The binder covered a largely helical face of bacterial acyl carrier protein, where exposed leucine, isoleucine, phenylalanine and proline side chains form a hydrophobic patch bordered by acidic residues. All structures and binding outcomes described here were predicted by computation, not measured.

Target sequence: MILKKVAEVIVDTAGCKLEDVTPEAELAALGVDSLKAITVLFELEEAFDIEIPNEVIPSIVTVGDIVNKIKEIQG

Starting binder: SNSERAAKAFLADFAPALEQFIEDTKAKVAGEPGGADGPDAKRLSRPTLIRLYRKLISFMRDLAGDDPDIRALIRKLEALIRLLR

The two are predicted to dock like this:
């Protein structure tokens, strides 16, 4: 559920292939630069009704980092 | 500090991308052909774009609000929000 939604937002933002969006994939390798990464995280905050702390954002590198952070915040 | 270093590295990549996106968006609003890099304005509604841009301002203020270049970028983004309203 979480990974599927995360992957959909990444594909919509970066135009990459859905099959490439795995937990191990680095956002930069998918064409998600820093600006796109914040855009993805913003859209996921809206979708999951959560708030990701601004200081955490620079430490997010992989798709799995996003999934894990959402799980941590939801709880 | 390690967190300060990580934030500076992130902003070094982020700031040029945002600057380019702002210029492309301004050109599109003015009716000129624009680039498509950065967030896709056509994909998100205007209210959603304004919320995104406010998130970007909050992010920049939290990480480097005292940096003159970041403050200038914030002012540019605030001007863009006014164009979208």
């Amino acid at each position: 559920m979480i990974l599927k939604k995360v992957a959909e937002v990444i594909v919509d933002t970066a135009g990459c292939k859905l099959e490439d969006v795995t937990p191990e994939a680095e956002l930069a390798a998918l064409g998600v630069d820093s600006l796109k990464a914040i855009t993805v995280l913003f859209e996921l905050e809206e979708a999951f009704d959560i708030e990701i702390p601004n200081e955490v954002i620079p430490s997010i590198v992989t798709v799995g980092d996003i999934v894990n952070k959402i799980k941590e915040i939801q709880g | 500090s390690n967190s300060e270093r990580a934030a500076k590295a992130f902003l070094a990549d982020f700031a040029p991308a945002l600057e380019q996106f702002i210029e492309d968006t301004k050109a599109k609003v003015a009716g000129e052909p624009g680039g498509a890099d950065g967030p896709d304005a056509k994909r998100l509604s205007r209210p959603t774009l304004i919320r995104l841009y406010r998130k970007l301002i909050s992010f920049m203020r939290d990480l480097a609000g005292d940096d003159p270049d970041i403050r200038a970028l914030i002012r540019k983004l605030e001007a863009l929000i006014r164009l979208l309203r």

The binder's first helix lay over target Ser34, Leu35 and Ile38, while its third covered target Phe42 and Asn54. Each trial was compared with the template, the best design up to that point, and edits carried forward only where stated.

## Trial 1: K55L+F59S

Provided K55L+F59S was present, the binder's predicted hold loosened greatly. In the third helix, binder Lys55 had formed a salt bridge with target Glu45, and binder Phe59 had rested against target Ile38, Asn54, Ile57 and Pro58. Leucine could not pair with the acid, serine made no lasting contact, and the binder shifted. Either loss could have been responsible.

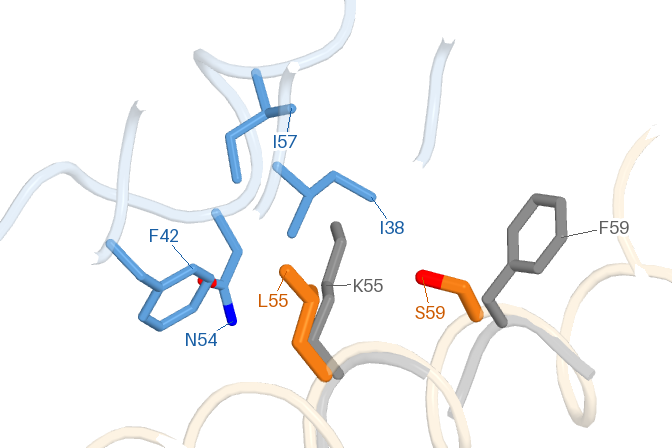
K55L+F59S near target Ile38, Phe42, Asn54 and Ile57, with the old binder overlaid on the new pose, old side chains gray, new ones orange and target residues blue. Throughout, dashed lines are the polar contacts of just the one model drawn; the text goes by what most predictions agree on, which may be fewer bonds.

## Trial 2: D13N+K55E

With D13N+K55E, the modelled binder appeared to bind far less tightly. Binder Asp13 had hydrogen-bonded to target Ser34, but the variant could not be placed reliably, leaving its contacts unknown. Repulsion between binder Glu55 and target Glu45 was one plausible cause.

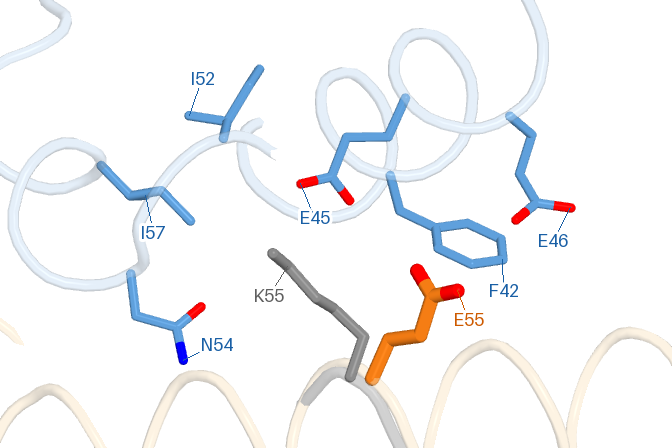
K55E, overlaid on the template's pose, near target Phe42, Glu45, Glu46 and Asn54.

## Trial 3: D13R+F14V

The D13R+F14V variant, set against the template, was predicted to bind far more weakly. In the first helix, arginine gave up the hydrogen bonds to target Ser34. Binder Val14 still met target Ser34 and Leu35 but, unlike phenylalanine, fell short of Ile38, probably leaving the patch less well covered.

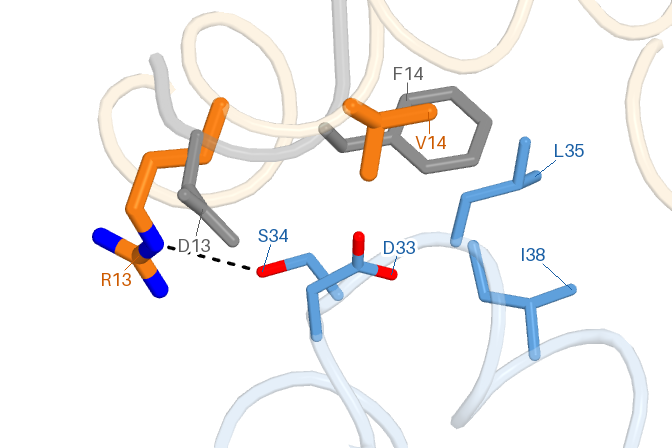
D13R+F14V beside target Asp33, Ser34, Leu35 and Ile38.

## Trial 4: F59Y

Computed binding, given F59Y, dropped. Tyrosine kept target Ile38, Asn54 and Ile57 but lost Pro58, and binder Phe10 came away from target Ser34, Ile38 and Ile57. The added hydroxyl apparently disturbed a hydrophobic site that the two rings had shared.

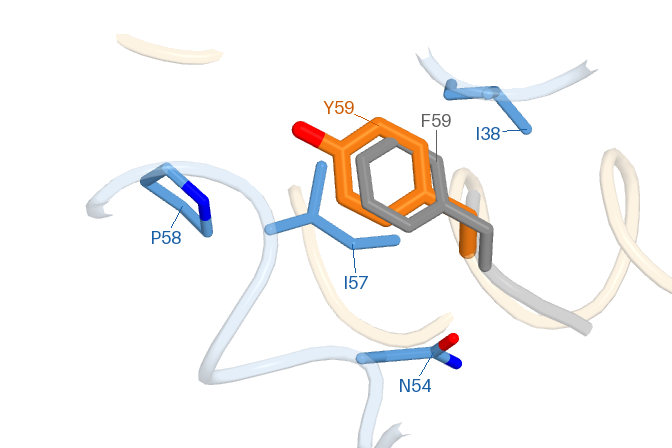
F59Y among target Ile38, Asn54, Ile57 and Pro58.

## Trial 5: R43M+L63I

With R43M+L63I in place, the predicted hold stayed about the same. In the second helix, methionine lost arginine's hydrogen bond to target Thr13 and salt bridge with target Glu43. Binder Ile63 only grazed target Asn54 and Pro58, where leucine had packed. Neither set of contacts therefore seemed essential.

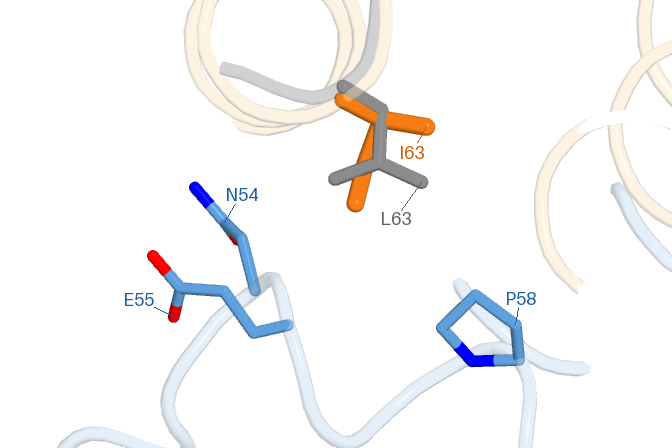
L63I near target Asn54, Glu55 and Pro58.

## Trial 6: D13Q+F14S

With D13Q+F14S, the binder appeared much less tightly bound in the prediction. Glutamine retained a hydrogen bond to target Ser34, but serine hardly reached the surface that binder Phe14 had covered. Binder Phe10 also lost target Ile38, Ile57 and Pro58. Reduced hydrophobic packing was a likely cause, although neither edit was tested alone.

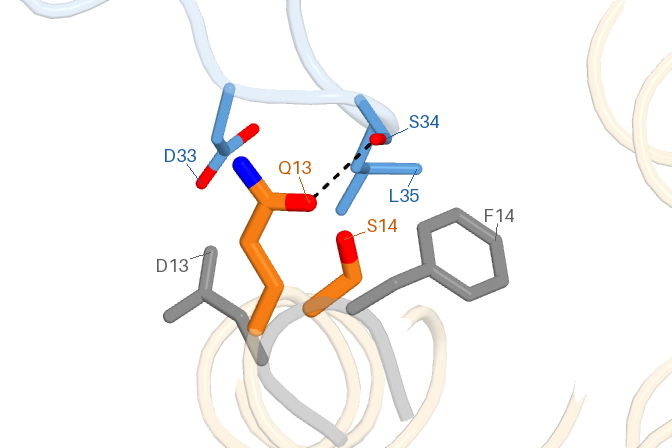
D13Q+F14S near target Asp33, Ser34 and Leu35, with the old binder overlaid on the new pose.

## Trial 7: D37Y+L44M

The D37Y+L44M variant, against the template, was predicted to bind tighter, and both loop edits carried forward. Binder Asp37 had made no stable contact, whereas tyrosine hydrogen-bonded to target Asp33 and lay against Asp33, Leu35 and Lys36. Binder Met44 only brushed target Thr39 and Glu43. The wider footprint may have explained the gain, which came even though binder Asp13 released target Ser34.

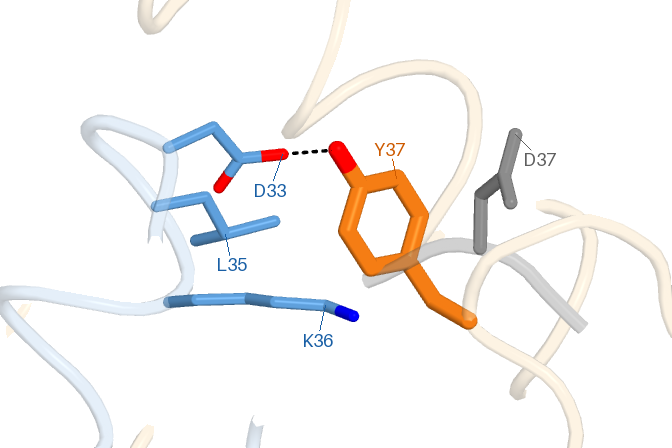
D37Y beside target Asp33, Leu35 and Lys36.

## Trial 8: A7V+L52N

Predicted binding, given A7V+L52N, fell. Binder position 7 remained at the fringe of target Pro58. Binder Leu52 had pressed against target Phe42, which asparagine scarcely reached, and binder Thr48 lost that ring too. A polar amide was probably a poor partner for this aromatic surface.

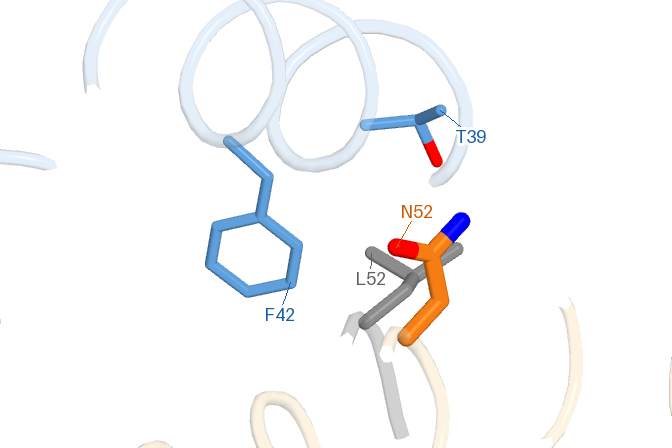
L52N near target Thr39 and Phe42.

## Trial 9: K55S+L63H

Once K55S+L63H was present, the computed hold loosened sharply. Serine still touched target Phe42 but lost the salt bridge to target Glu45, while histidine abandoned leucine's packing on target Asn54 and Pro58. The bridge from binder Arg51 to target Glu46 also disappeared, suggesting that charge pairing along this edge mattered.

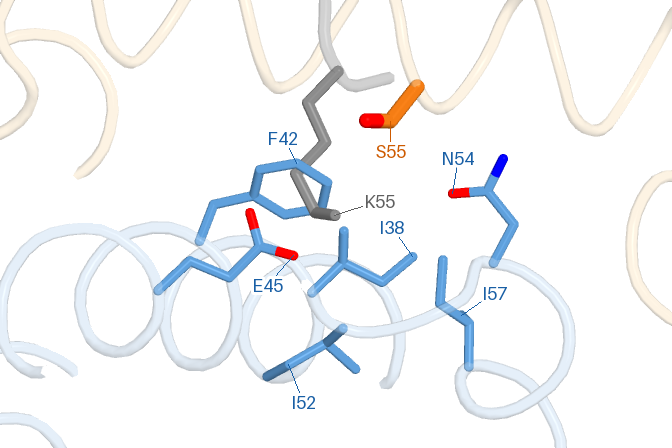
K55S near target Phe42, Glu45, Ile52 and Asn54.

## Trial 10: K76E

With K76E, the modelled binder appeared to bind more tightly, and the edit joined the template. Neither side chain at this fourth-helix position made steady contact with the target. Elsewhere, binder Asp13 regained target Ser34, while binder Tyr37 lost its hydrogen bond and some packing. The contacts did not clearly explain the gain.

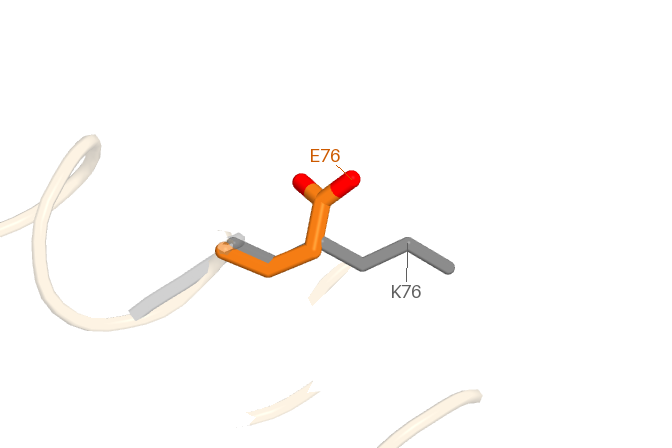
K76E, with no target residue close enough to be drawn.

## Trial 11: A6M

The A6M variant and the template were predicted to bind about equally. In the first helix, alanine had skimmed target Pro58, and the longer methionine reached target Ser59. This peripheral contact seemed to add little.

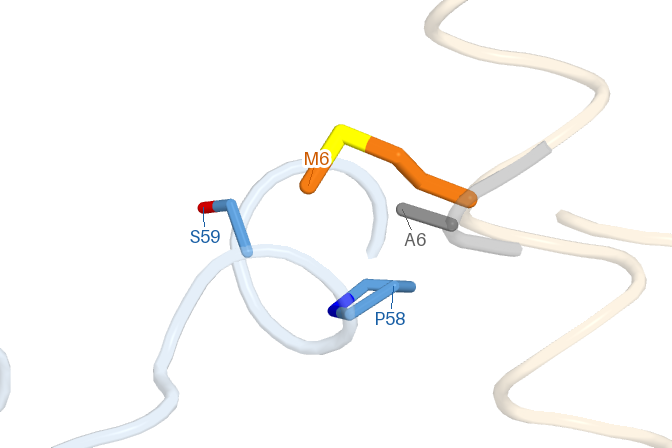
A6M beside target Pro58 and Ser59.

## Trial 12: F14L+D40I

Computed binding, given F14L+D40I, rose, and both edits were kept. Binder Leu14 preserved packing on target Ser34, Leu35 and Ile38, the last of which valine and serine had missed. In the second helix, isoleucine kept contact with target Thr13 while removing a negative charge close to target Glu43. Binder Phe10 also gained target Ala37, and binder Tyr37 recovered its hydrogen bond. Relief of repulsion plausibly helped, but the edits were not separated.

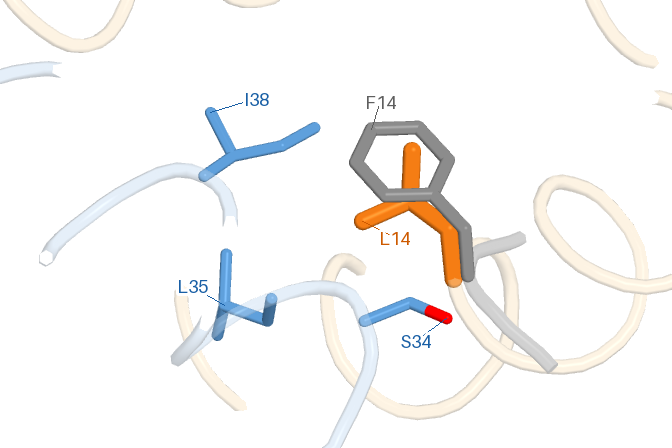
F14L against target Ser34, Leu35 and Ile38.

## Trial 13: L63M+E76K

Provided L63M+E76K was present, the predicted hold remained about level. Methionine kept target Pro58 and exchanged target Asn54 for Glu55, while the restored binder Lys76 stayed off the interface. Either the edits offset each other or binder Glu76 mattered little in this template.

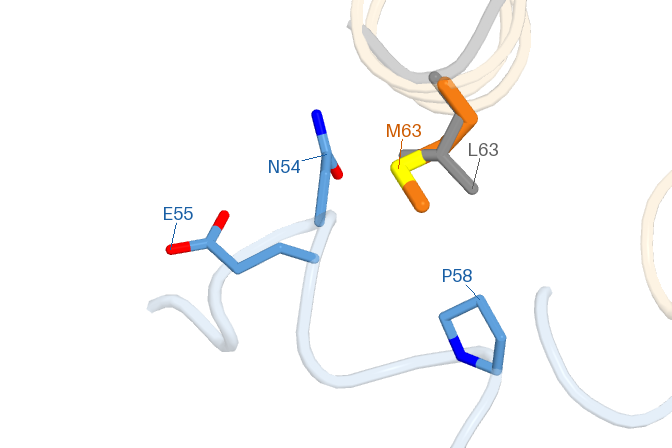
L63M near target Asn54, Glu55 and Pro58.

## Trial 14: F10G+F59V

With F10G+F59V, the modelled binder appeared to bind less tightly. Glycine retained a backbone hydrogen bond to target Ser34 but none of the ring's packing, and valine reached target Ile38 and Ile57 without Asn54 or Pro58. Removing both rings probably left their shared site underfilled.

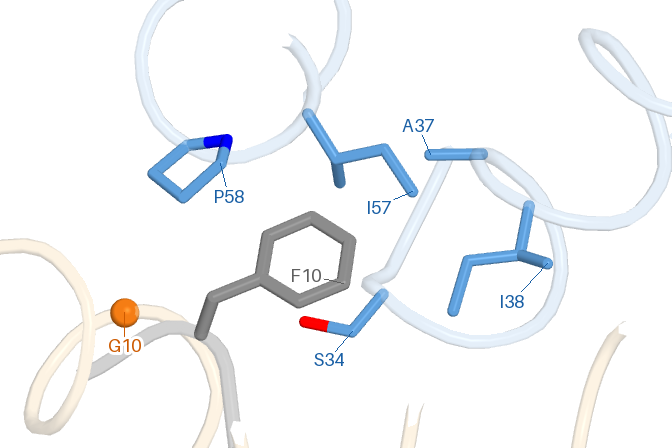
F10G near target Ser34, Ala37, Ile38, Ile57 and Pro58.

## Trial 15: F21S+L63F

Compared with the template, the F21S+L63F variant was predicted to bind far more weakly. Binder Phe21, in the first helix, had covered target Leu35, which serine hardly touched, and binder Tyr37 lost target Asp33. Binder Phe63 kept leucine's contacts and added target Glu55. Uncovering target Leu35 was the likelier cause, though a cost from the bulkier ring could not be excluded.

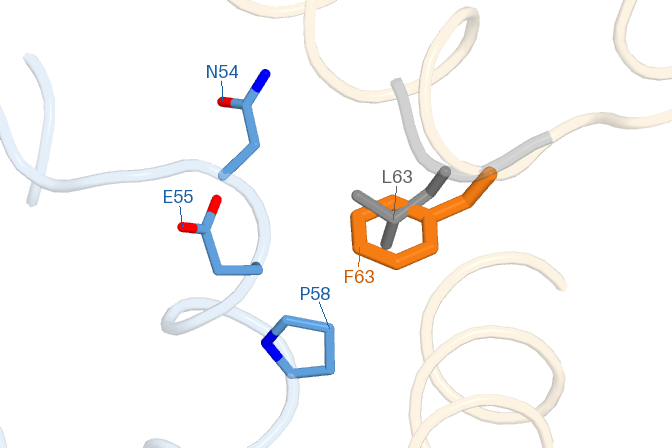
L63F beside target Asn54, Glu55 and Pro58.

## Trial 16: A6L+F10S

Predicted binding, given A6L+F10S, dropped. Binder Leu6 gained packing on target Pro58 and Ser59, but binder Ser10 lost target Ala37, Ile38 and Ile57 and only grazed Ser34 and Pro58. Added contact at the rim apparently could not replace the ring.

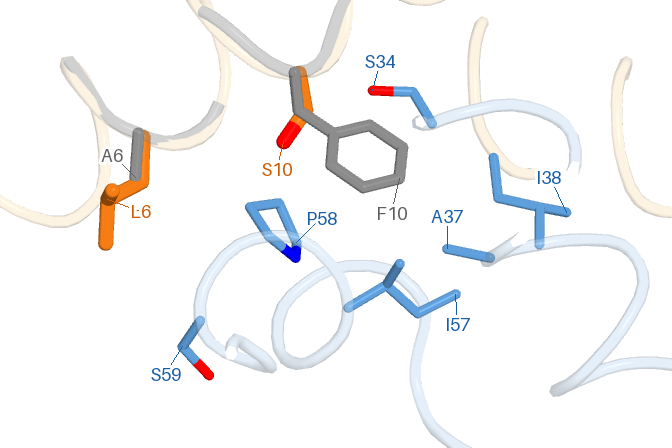
A6L+F10S near target Ser34, Ala37, Ile38, Ile57, Pro58 and Ser59.

## The best design

The best design came from trial 12 and carried F14L+D37Y+D40I+L44M+K76E. It was predicted to bind far better than the starting binder, with a confidently modelled interface.

Final binder: SNSERAAKAFLADLAPALEQFIEDTKAKVAGEPGGAYGPIAKRMSRPTLIRLYRKLISFMRDLAGDDPDIRALIRELEALIRLLR

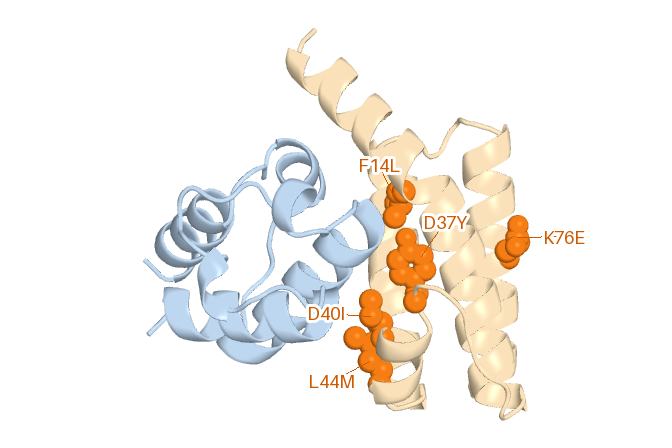
The final complex, with the target pale blue, the binder pale orange and side chains that differ from the start as orange spheres.

## What this target wants

The predictions favored large hydrophobic side chains over the central patch: binder Phe10 and Phe59 on target Ile38, Ile57 and Pro58; binder Leu14, Phe21 and Leu56 around target Leu35; and binder Leu52 on target Phe42. At the acidic border, they favored binder Lys55 and Arg51 opposite target Glu45 and Glu46, binder Tyr37 beside target Asp33, and an uncharged residue at binder position 40. Most of this evidence came from paired edits, and binder Arg51 and Leu56 were never varied.

Binder positions 6, 43 and 63 tolerated some substitution. The predictions argued against small or polar replacements at binder positions 10, 14, 21, 52 and 59, even an added hydroxyl at 59, and against giving up the positive charge at 55.